# Varying a minibinder against a Cytophagales STAS/SEC14 protein

The target is a STAS/SEC14 domain-containing protein from Cytophagales: MQTLFSSAYLYIYLHRTTHPTLELHWLDFVPSADFRACIDELMRLARAHQAKALIADNRLLRALRQADLQWSGDVVFRGLSELGGQRFAAVESLDAMNRMGVQALVATVIPDTALTSQFFTTIEEARAWATAPL

The starting design is a 75-residue minibinder: GLEEVLRLLGELAPLEAEEETLERLIAAYPPGMTKAAQKRFRKVERRLDEVFLQVDEARKRYAAELEAMGLEPNQ

Predicted structure:
Amino acid sequence: MQTLFSSAYLYIYLHRTTHPTLELHWLDFVPSADFRACIDELMRLARAHQAKALIADNRLLRALRQADLQWSGDVVFRGLSELGGQRFAAVESLDAMNRMGVQALVATVIPDTALTSQFFTTIEEARAWATAPL
Amino acid sequence: GLEEVLRLLGELAPLEAEEETLERLIAAYPPGMTKAAQKRFRKVERRLDEVFLQVDEARKRYAAELEAMGLEPNQ
């Protein structure tokens, strides 16, 4: 697992298993502009590595402004699908507002994409699912 | 408590309205004509982040208060 991006708000790792998989570790509250910058970098890396799966470890991620959350879903899920991505795994946040927001986002956006999504409580289960053979 | 959450939401709403107004102003004119609005917009965004974090923390305190009294806040 290779570190591709490191900041005060987010780490991004690459799994080079059966298919390229990006793994995000959110660290705490993220101001709006920094959140959007992190998502832009994620999409740059997803394109560069032809990511087939995305794992979002949201355990420490706090509530997001609704406009940022909606924007990120549109950018990430539709963008990843257009690149040939197939899987989105999320490890659920300890923050109830974040969990509800991400669940609603997935329910409204994913059906319009080629992605399959699943929620987990552990990073190990998310990794196993996301990196399993296509 | 709930009063704290409502007070902070009351602070958030006018800032969100100002952000929208500044976005429309900036979009309506060439960039060189809106430098003051752009500077104000960045200041409003920073304040929104501060207030939103305060709202998030206040909601958690309120949820903890309800839990301590045996009431669950839809969780």

The site on the target is mostly loop, comprising F29, P31, R62, A63, L64, R65, L94 and D95, with S32, A33 and M97 supplied by helices. It mixes nonpolar surface with the positive charges of R62 and R65 and the negative charge of D95. The binder meets it mainly through helix 2, while E19 on helix 1 forms a salt bridge with target R65.

All structures and effects here come from computing and comparing model interfaces, not from measurement.

## 1. D49->G

Binder D49, on helix 2, rests against target P31 and hydrogen-bonds to the backbone of target S32. With D49->G, predicted binding goes down.

The variant has no reliable placement on the target. Glycine cannot make the side-chain hydrogen bond and tends to loosen a helix, so either effect could contribute.

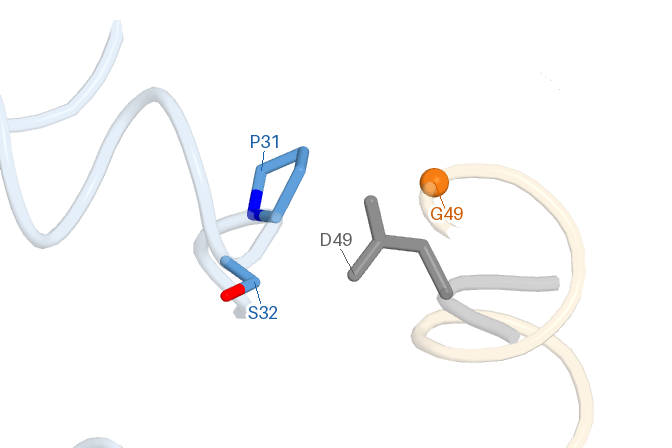
D49->G laid onto the earlier design's pose, with the old side chain in gray, the new residue in orange and target P31 and S32 in blue. These views use one predicted model apiece and draw its polar contacts as dashes; only those that persist from model to model count as bonds in the text.

## 2. L48->R

Binder L48, on helix 2, only grazes target R65. The computed verdict on L48->R is strongly detrimental.

No dependable pose emerges. A plausible cause is that the substitution brings a long, positive side chain close to an arginine of the target, where the two would repel.

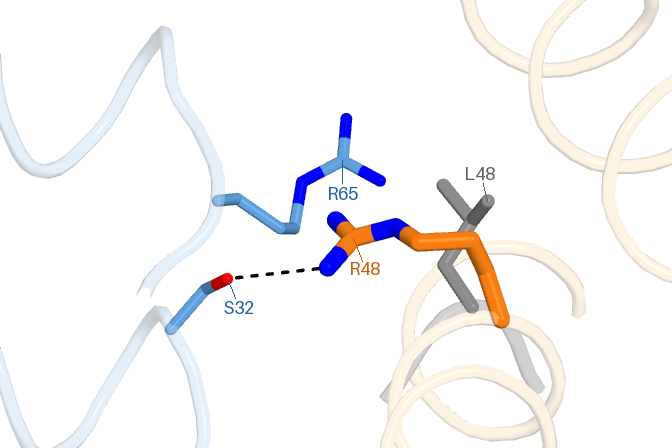
L48->R, shown with target S32 and R65.

## 3. F52->L

Binder F52, on helix 2, lies against target F29, A63, L64 and R65. Relative to the best design so far, F52->L is predicted to bind far worse.

The modelled complex is too uncertain to read contacts from. Leucine is still hydrophobic, which suggests that this position also depends on the size and flat shape of the ring.

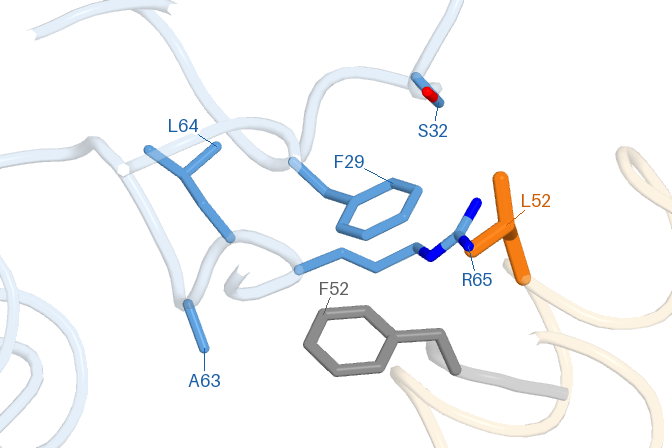
F52->L laid onto the earlier design's pose, with target F29, A63, L64 and R65.

## 4. F52->Y

F52->Y keeps the binder ring that contacts target F29 and A63 through R65, and adds a hydroxyl at its tip. Predicted binding drops sharply.

This variant cannot be placed with confidence either. The hydroxyl may crowd the target loops, or become buried without a hydrogen-bond partner to replace the water it gives up.

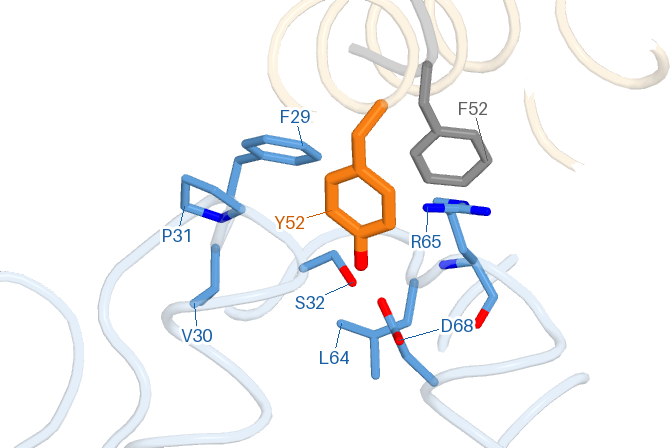
F52->Y laid onto the earlier design's pose, with target residues including F29, P31, L64 and R65.

## 5. D56->L

Binder D56, on helix 2, forms a salt bridge with target R62 but also sits near the like charge of target D95. In the model, D56->L proves strongly detrimental.

Its pose is unresolved. Leucine removes attraction and repulsion together, so the pairing with target R62 seems worth more than any relief near D95.

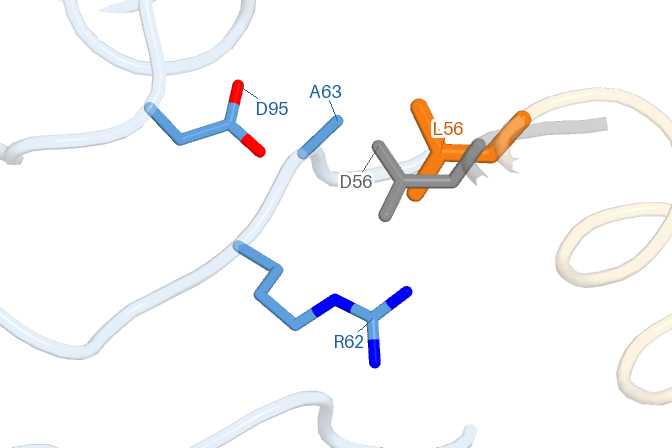
D56->L, shown with target R62, A63 and D95.

## 6. D56->G

D56->G removes the binder side chain that pairs with target R62 altogether. Compared with the best design so far, it is expected to bind far worse.

Again there are no trustworthy contacts. Since a bulky residue and a tiny one both fare badly, the missing carboxylate is the simplest shared explanation.

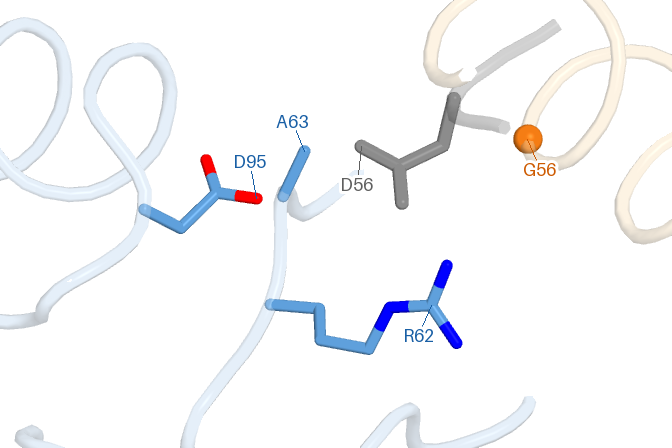
D56->G laid onto the earlier design's pose, with target R62, A63 and D95.

## 7. R59->V

Binder R59, further along helix 2, makes only glancing contact with target M97. With R59->V, predicted binding goes up by a large margin, and the substitution is carried forward.

V59 packs against target M97. Binder F52 also reaches M97 while losing target F29, and binder D56 gains contact with target A63. A compact nonpolar side chain likely suits methionine better than a long charged one, and may let the helix settle closer.

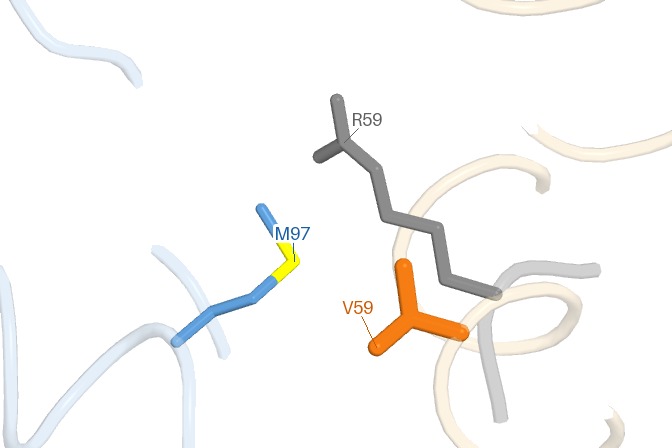
R59->V, shown with target M97.

## 8. K60->D

Binder K60, on helix 2, touches target D95 and forms a salt bridge with it, close to the like charge of target R62. The computed verdict on K60->D is roughly neutral, so lysine stays.

D60 mirrors the arrangement, pairing with target R62 and sitting near the negative D95. One attraction and one repulsion appear to be traded for another such pair.

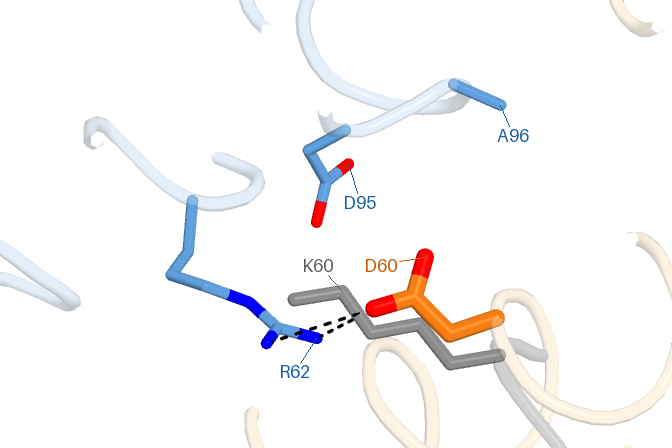
K60->D, shown with target R62, D95 and A96.

## 9. E57->N

Binder E57, on helix 2, pairs with target R62 in the starting design but only brushes it in the best design so far. Relative to that design, E57->N is predicted to bind better, and it is kept alongside V59.

N57 hydrogen-bonds to target R62, and binder D49 gains contact with target F29. The shorter, neutral amide may simply be better placed to meet the arginine, which already has a charged partner in binder D56.

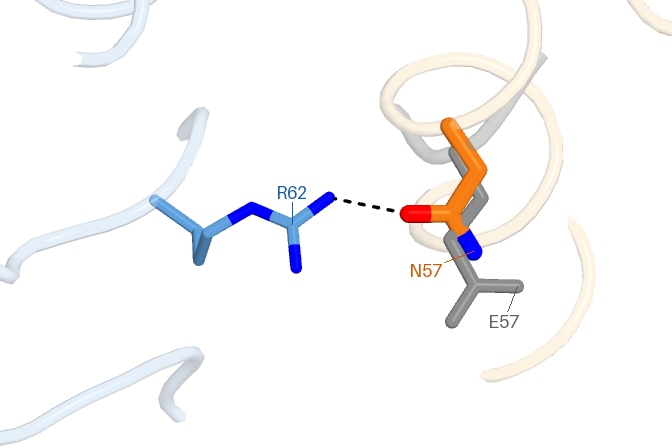
E57->N, shown with target R62.

## 10. K60->Y

Binder K60 now lies against both target R62 and D95, keeping its salt bridge to the latter. With K60->Y, predicted binding goes down.

Y60 touches target D95 but has no salt bridge or contact with R62. Binder D56 gains packing against target R62, while binder D49 loses target F29. A rigid, bulky ring may be an awkward fit between two charged residues.

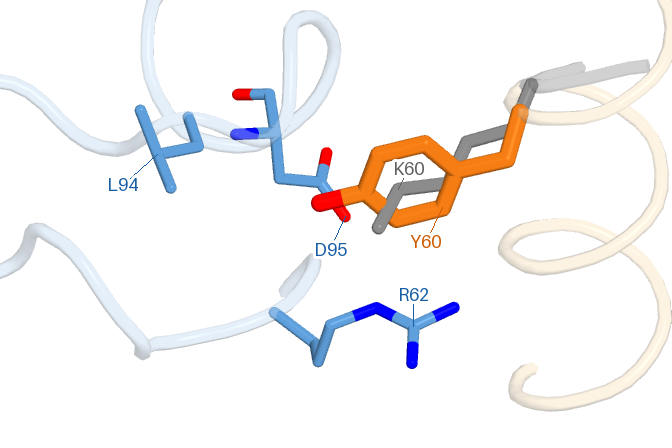
K60->Y, shown with target R62, L94 and D95.

## 11. D49->L

Binder D49 now contacts target F29 and P31 as well as hydrogen-bonding to the S32 backbone. The model finds D49->L strongly detrimental.

No credible pose results. Leucine might seem a good neighbor for phenylalanine and proline, but like glycine it cannot supply the side-chain hydrogen bond, which points to a need for the polar group.

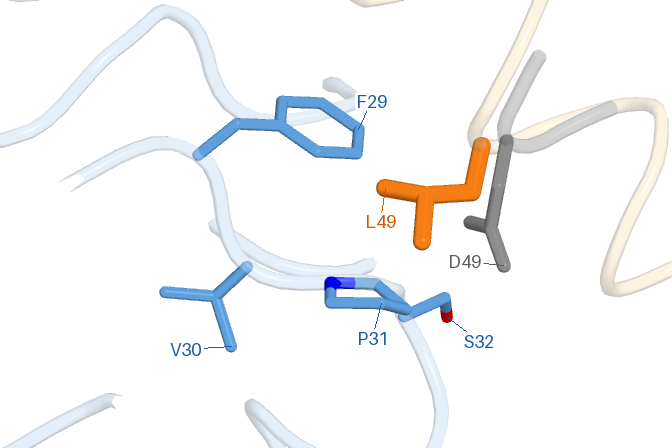
D49->L laid onto the earlier design's pose, with target F29, V30, P31 and S32.

## 12. L53->R

Binder L53, on helix 2, leans on the ring of target F29. Against the best design so far, L53->R is modelled as binding far worse.

R53 still touches target F29, and binder F52 and D56 gain packing against target F29 and R62, respectively. However, binder D49 loses F29, and binder K60 loses both its contact and its salt bridge with target D95. A charge on this nonpolar patch probably costs more than the new contacts return.

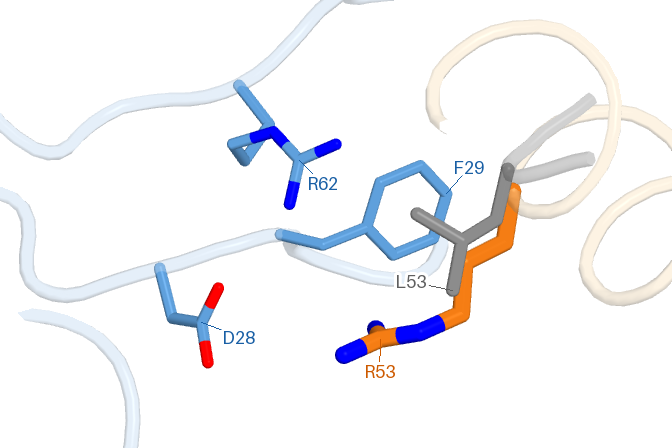
L53->R, shown with target D28, F29 and R62.

## 13. D49->K

D49->K reverses the charge of the binder residue that meets target F29, P31 and the S32 backbone. Predicted binding falls steeply.

K49 retains only target F29, and the binder shifts. Binder E16, F52 and D56 gain contact with target R65, F29 and D95, respectively, while binder F52 loses target L64, D56 loses target A63, and N57 loses its hydrogen bond to target R62. Together with the glycine and leucine variants, this suggests that aspartate helps hold the helix in register.

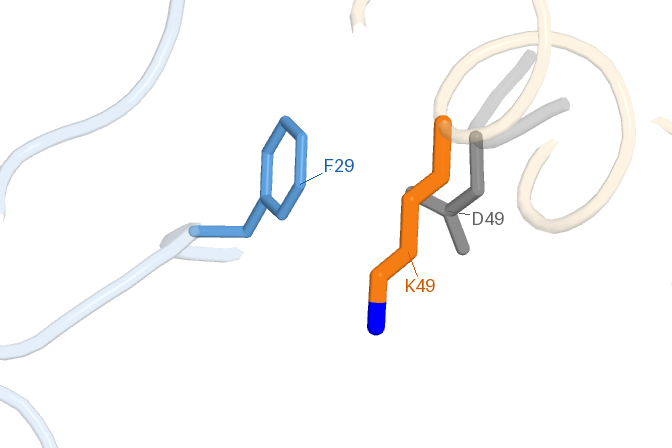
D49->K with the old binder laid onto the new pose, shown with target F29.

## 14. K60->Q

K60->Q puts a neutral amide in place of the binder lysine that touches target R62 and pairs with target D95. Its computed effect is about nil, and K60 is retained.

Q60 stays against target D95 and hydrogen-bonds to it. Lysine, aspartate and glutamine each find a polar partner here, whereas tyrosine does not, so having a partner may matter more than the charge.

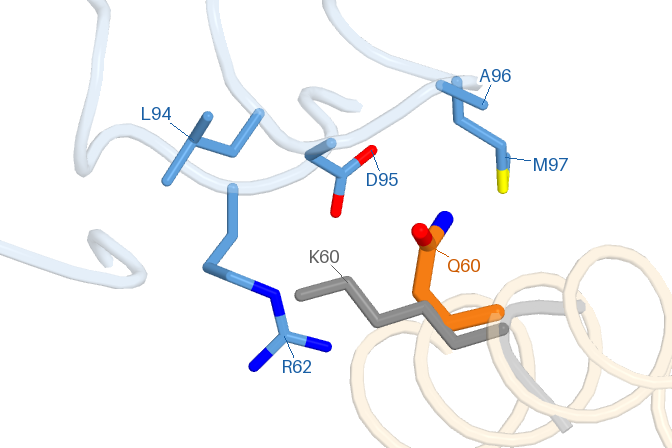
K60->Q, shown with target R62 and L94 through M97.

## 15. F52->K

Binder F52 at this stage sits against target A63, L64, R65 and M97. Relative to the best design so far, F52->K is predicted to bind far worse.

The prediction settles on no firm pose. Lysine lacks the broad face of the ring and would bring positive charge near target R65, both likely drawbacks.

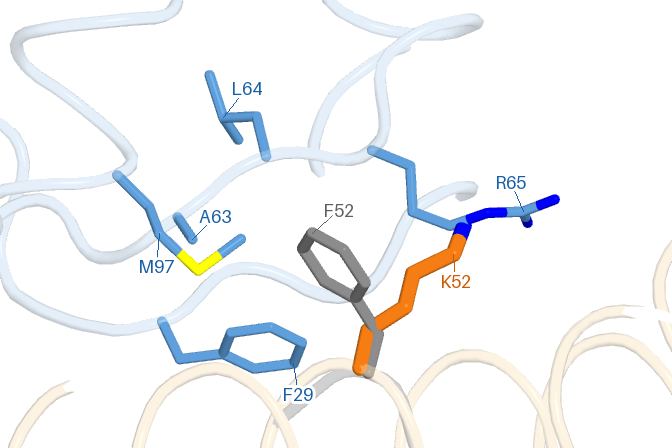
F52->K laid onto the earlier design's pose, with target F29, A63, L64, R65 and M97.

## 16. D56->K

Binder D56 pairs with target R62, touches target A63 and M97, and remains near target D95. With D56->K, predicted binding goes far down.

The placement is unreliable. Lysine could in principle pair with target D95, but it would also face R62. Every replacement tried here removes the carboxylate, strengthening the inference that the salt bridge to R62 is important.

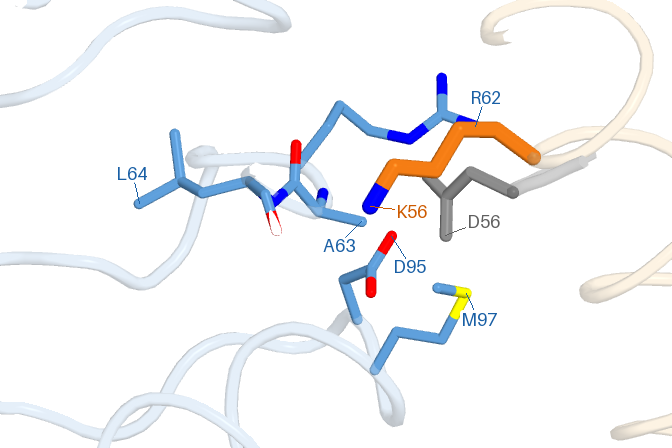
D56->K laid onto the earlier design's pose, with target R62, A63, D95 and M97.

## 17. L48->A

Binder L48 presses against target R65 in the best design so far. The computed verdict on L48->A is beneficial, and the substitution is carried forward with N57 and V59.

A48 hardly reaches target R65, which now forms a salt bridge with binder D49. Binder E45 gains contact with target S32, and binder F52 regains target F29. The small side chain probably makes room for these interactions, whereas arginine at this position adds both bulk and an unfavorable charge.

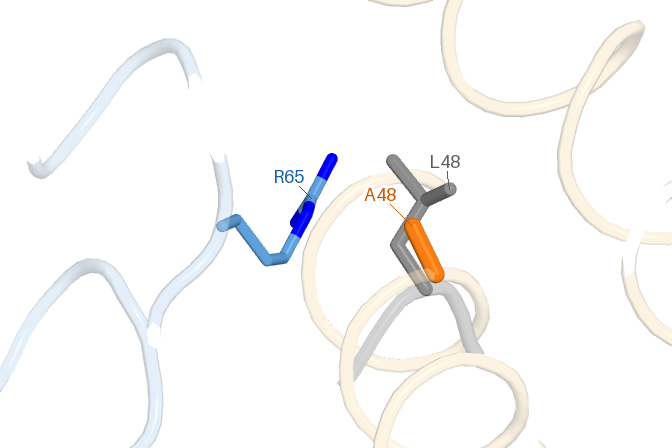
L48->A, shown with target R65.

## 18. E16->T

Binder E16, on helix 1, now forms a salt bridge with target R65. Compared with the best design so far, E16->T is expected to bind about the same, so glutamate stays.

T16 keeps only a faint contact with target R65. The lost bridge may be dispensable because binder E19 and D49 already pair with that arginine.

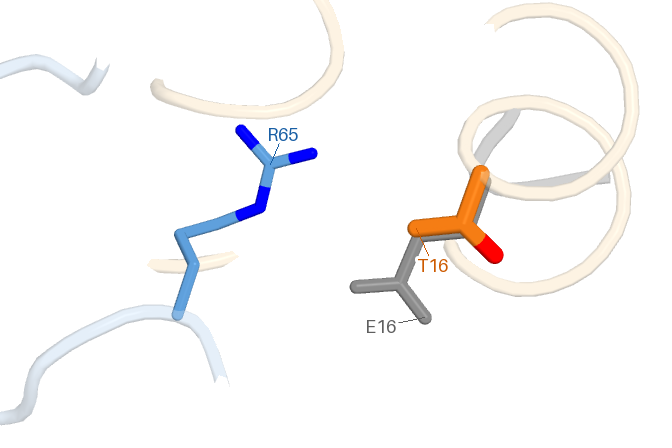
E16->T, shown with target R65.

## The best design and what the target favors

The best design overall is variant 17, which carries L48->A, E57->N and R59->V: GLEEVLRLLGELAPLEAEEETLERLIAAYPPGMTKAAQKRFRKVERRADEVFLQVDNAVKRYAAELEAMGLEPNQ

It is predicted to bind far better than the start, and its interface is modelled with confidence.

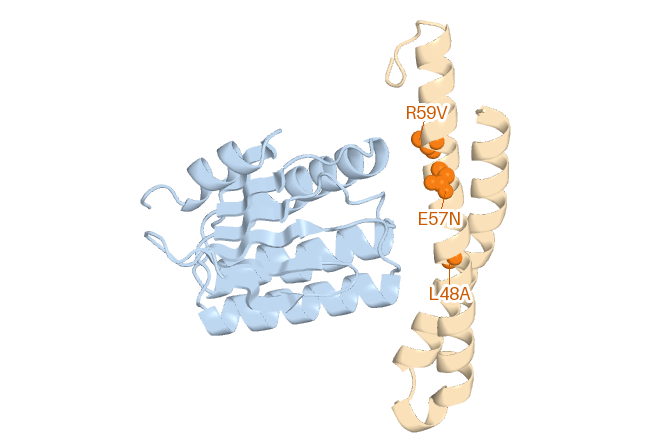
The whole final complex, with the target in pale blue, the binder in pale orange and the side chains that differ from the start as orange spheres.

The predictions favor an interface carried by binder positions 49, 52, 53 and 56 on helix 2. Its nonpolar center is F52, against target F29, A63, L64, R65 and M97, supported by L53 against target F29. Aspartates flank this center: binder D49 engages the target S32 backbone and R65, and binder D56 pairs with target R62.

Around that core, the predictions prefer a small residue at binder position 48, a hydrogen-bonding asparagine at 57, and a compact hydrophobic residue at 59 facing target M97. Position 60 accepts lysine, glutamine or aspartate, each with a polar partner in target D95 or R62. Position 16 tolerates threonine in place of glutamate. Binder E19 and E45 contact target R65 and S32, respectively, but no variant tests them.

The predictions argue against replacing either core aspartate, or exchanging F52 even for leucine or tyrosine. They also disfavor arginine at binder positions 48, 53 and 59, and a bulky tyrosine at 60.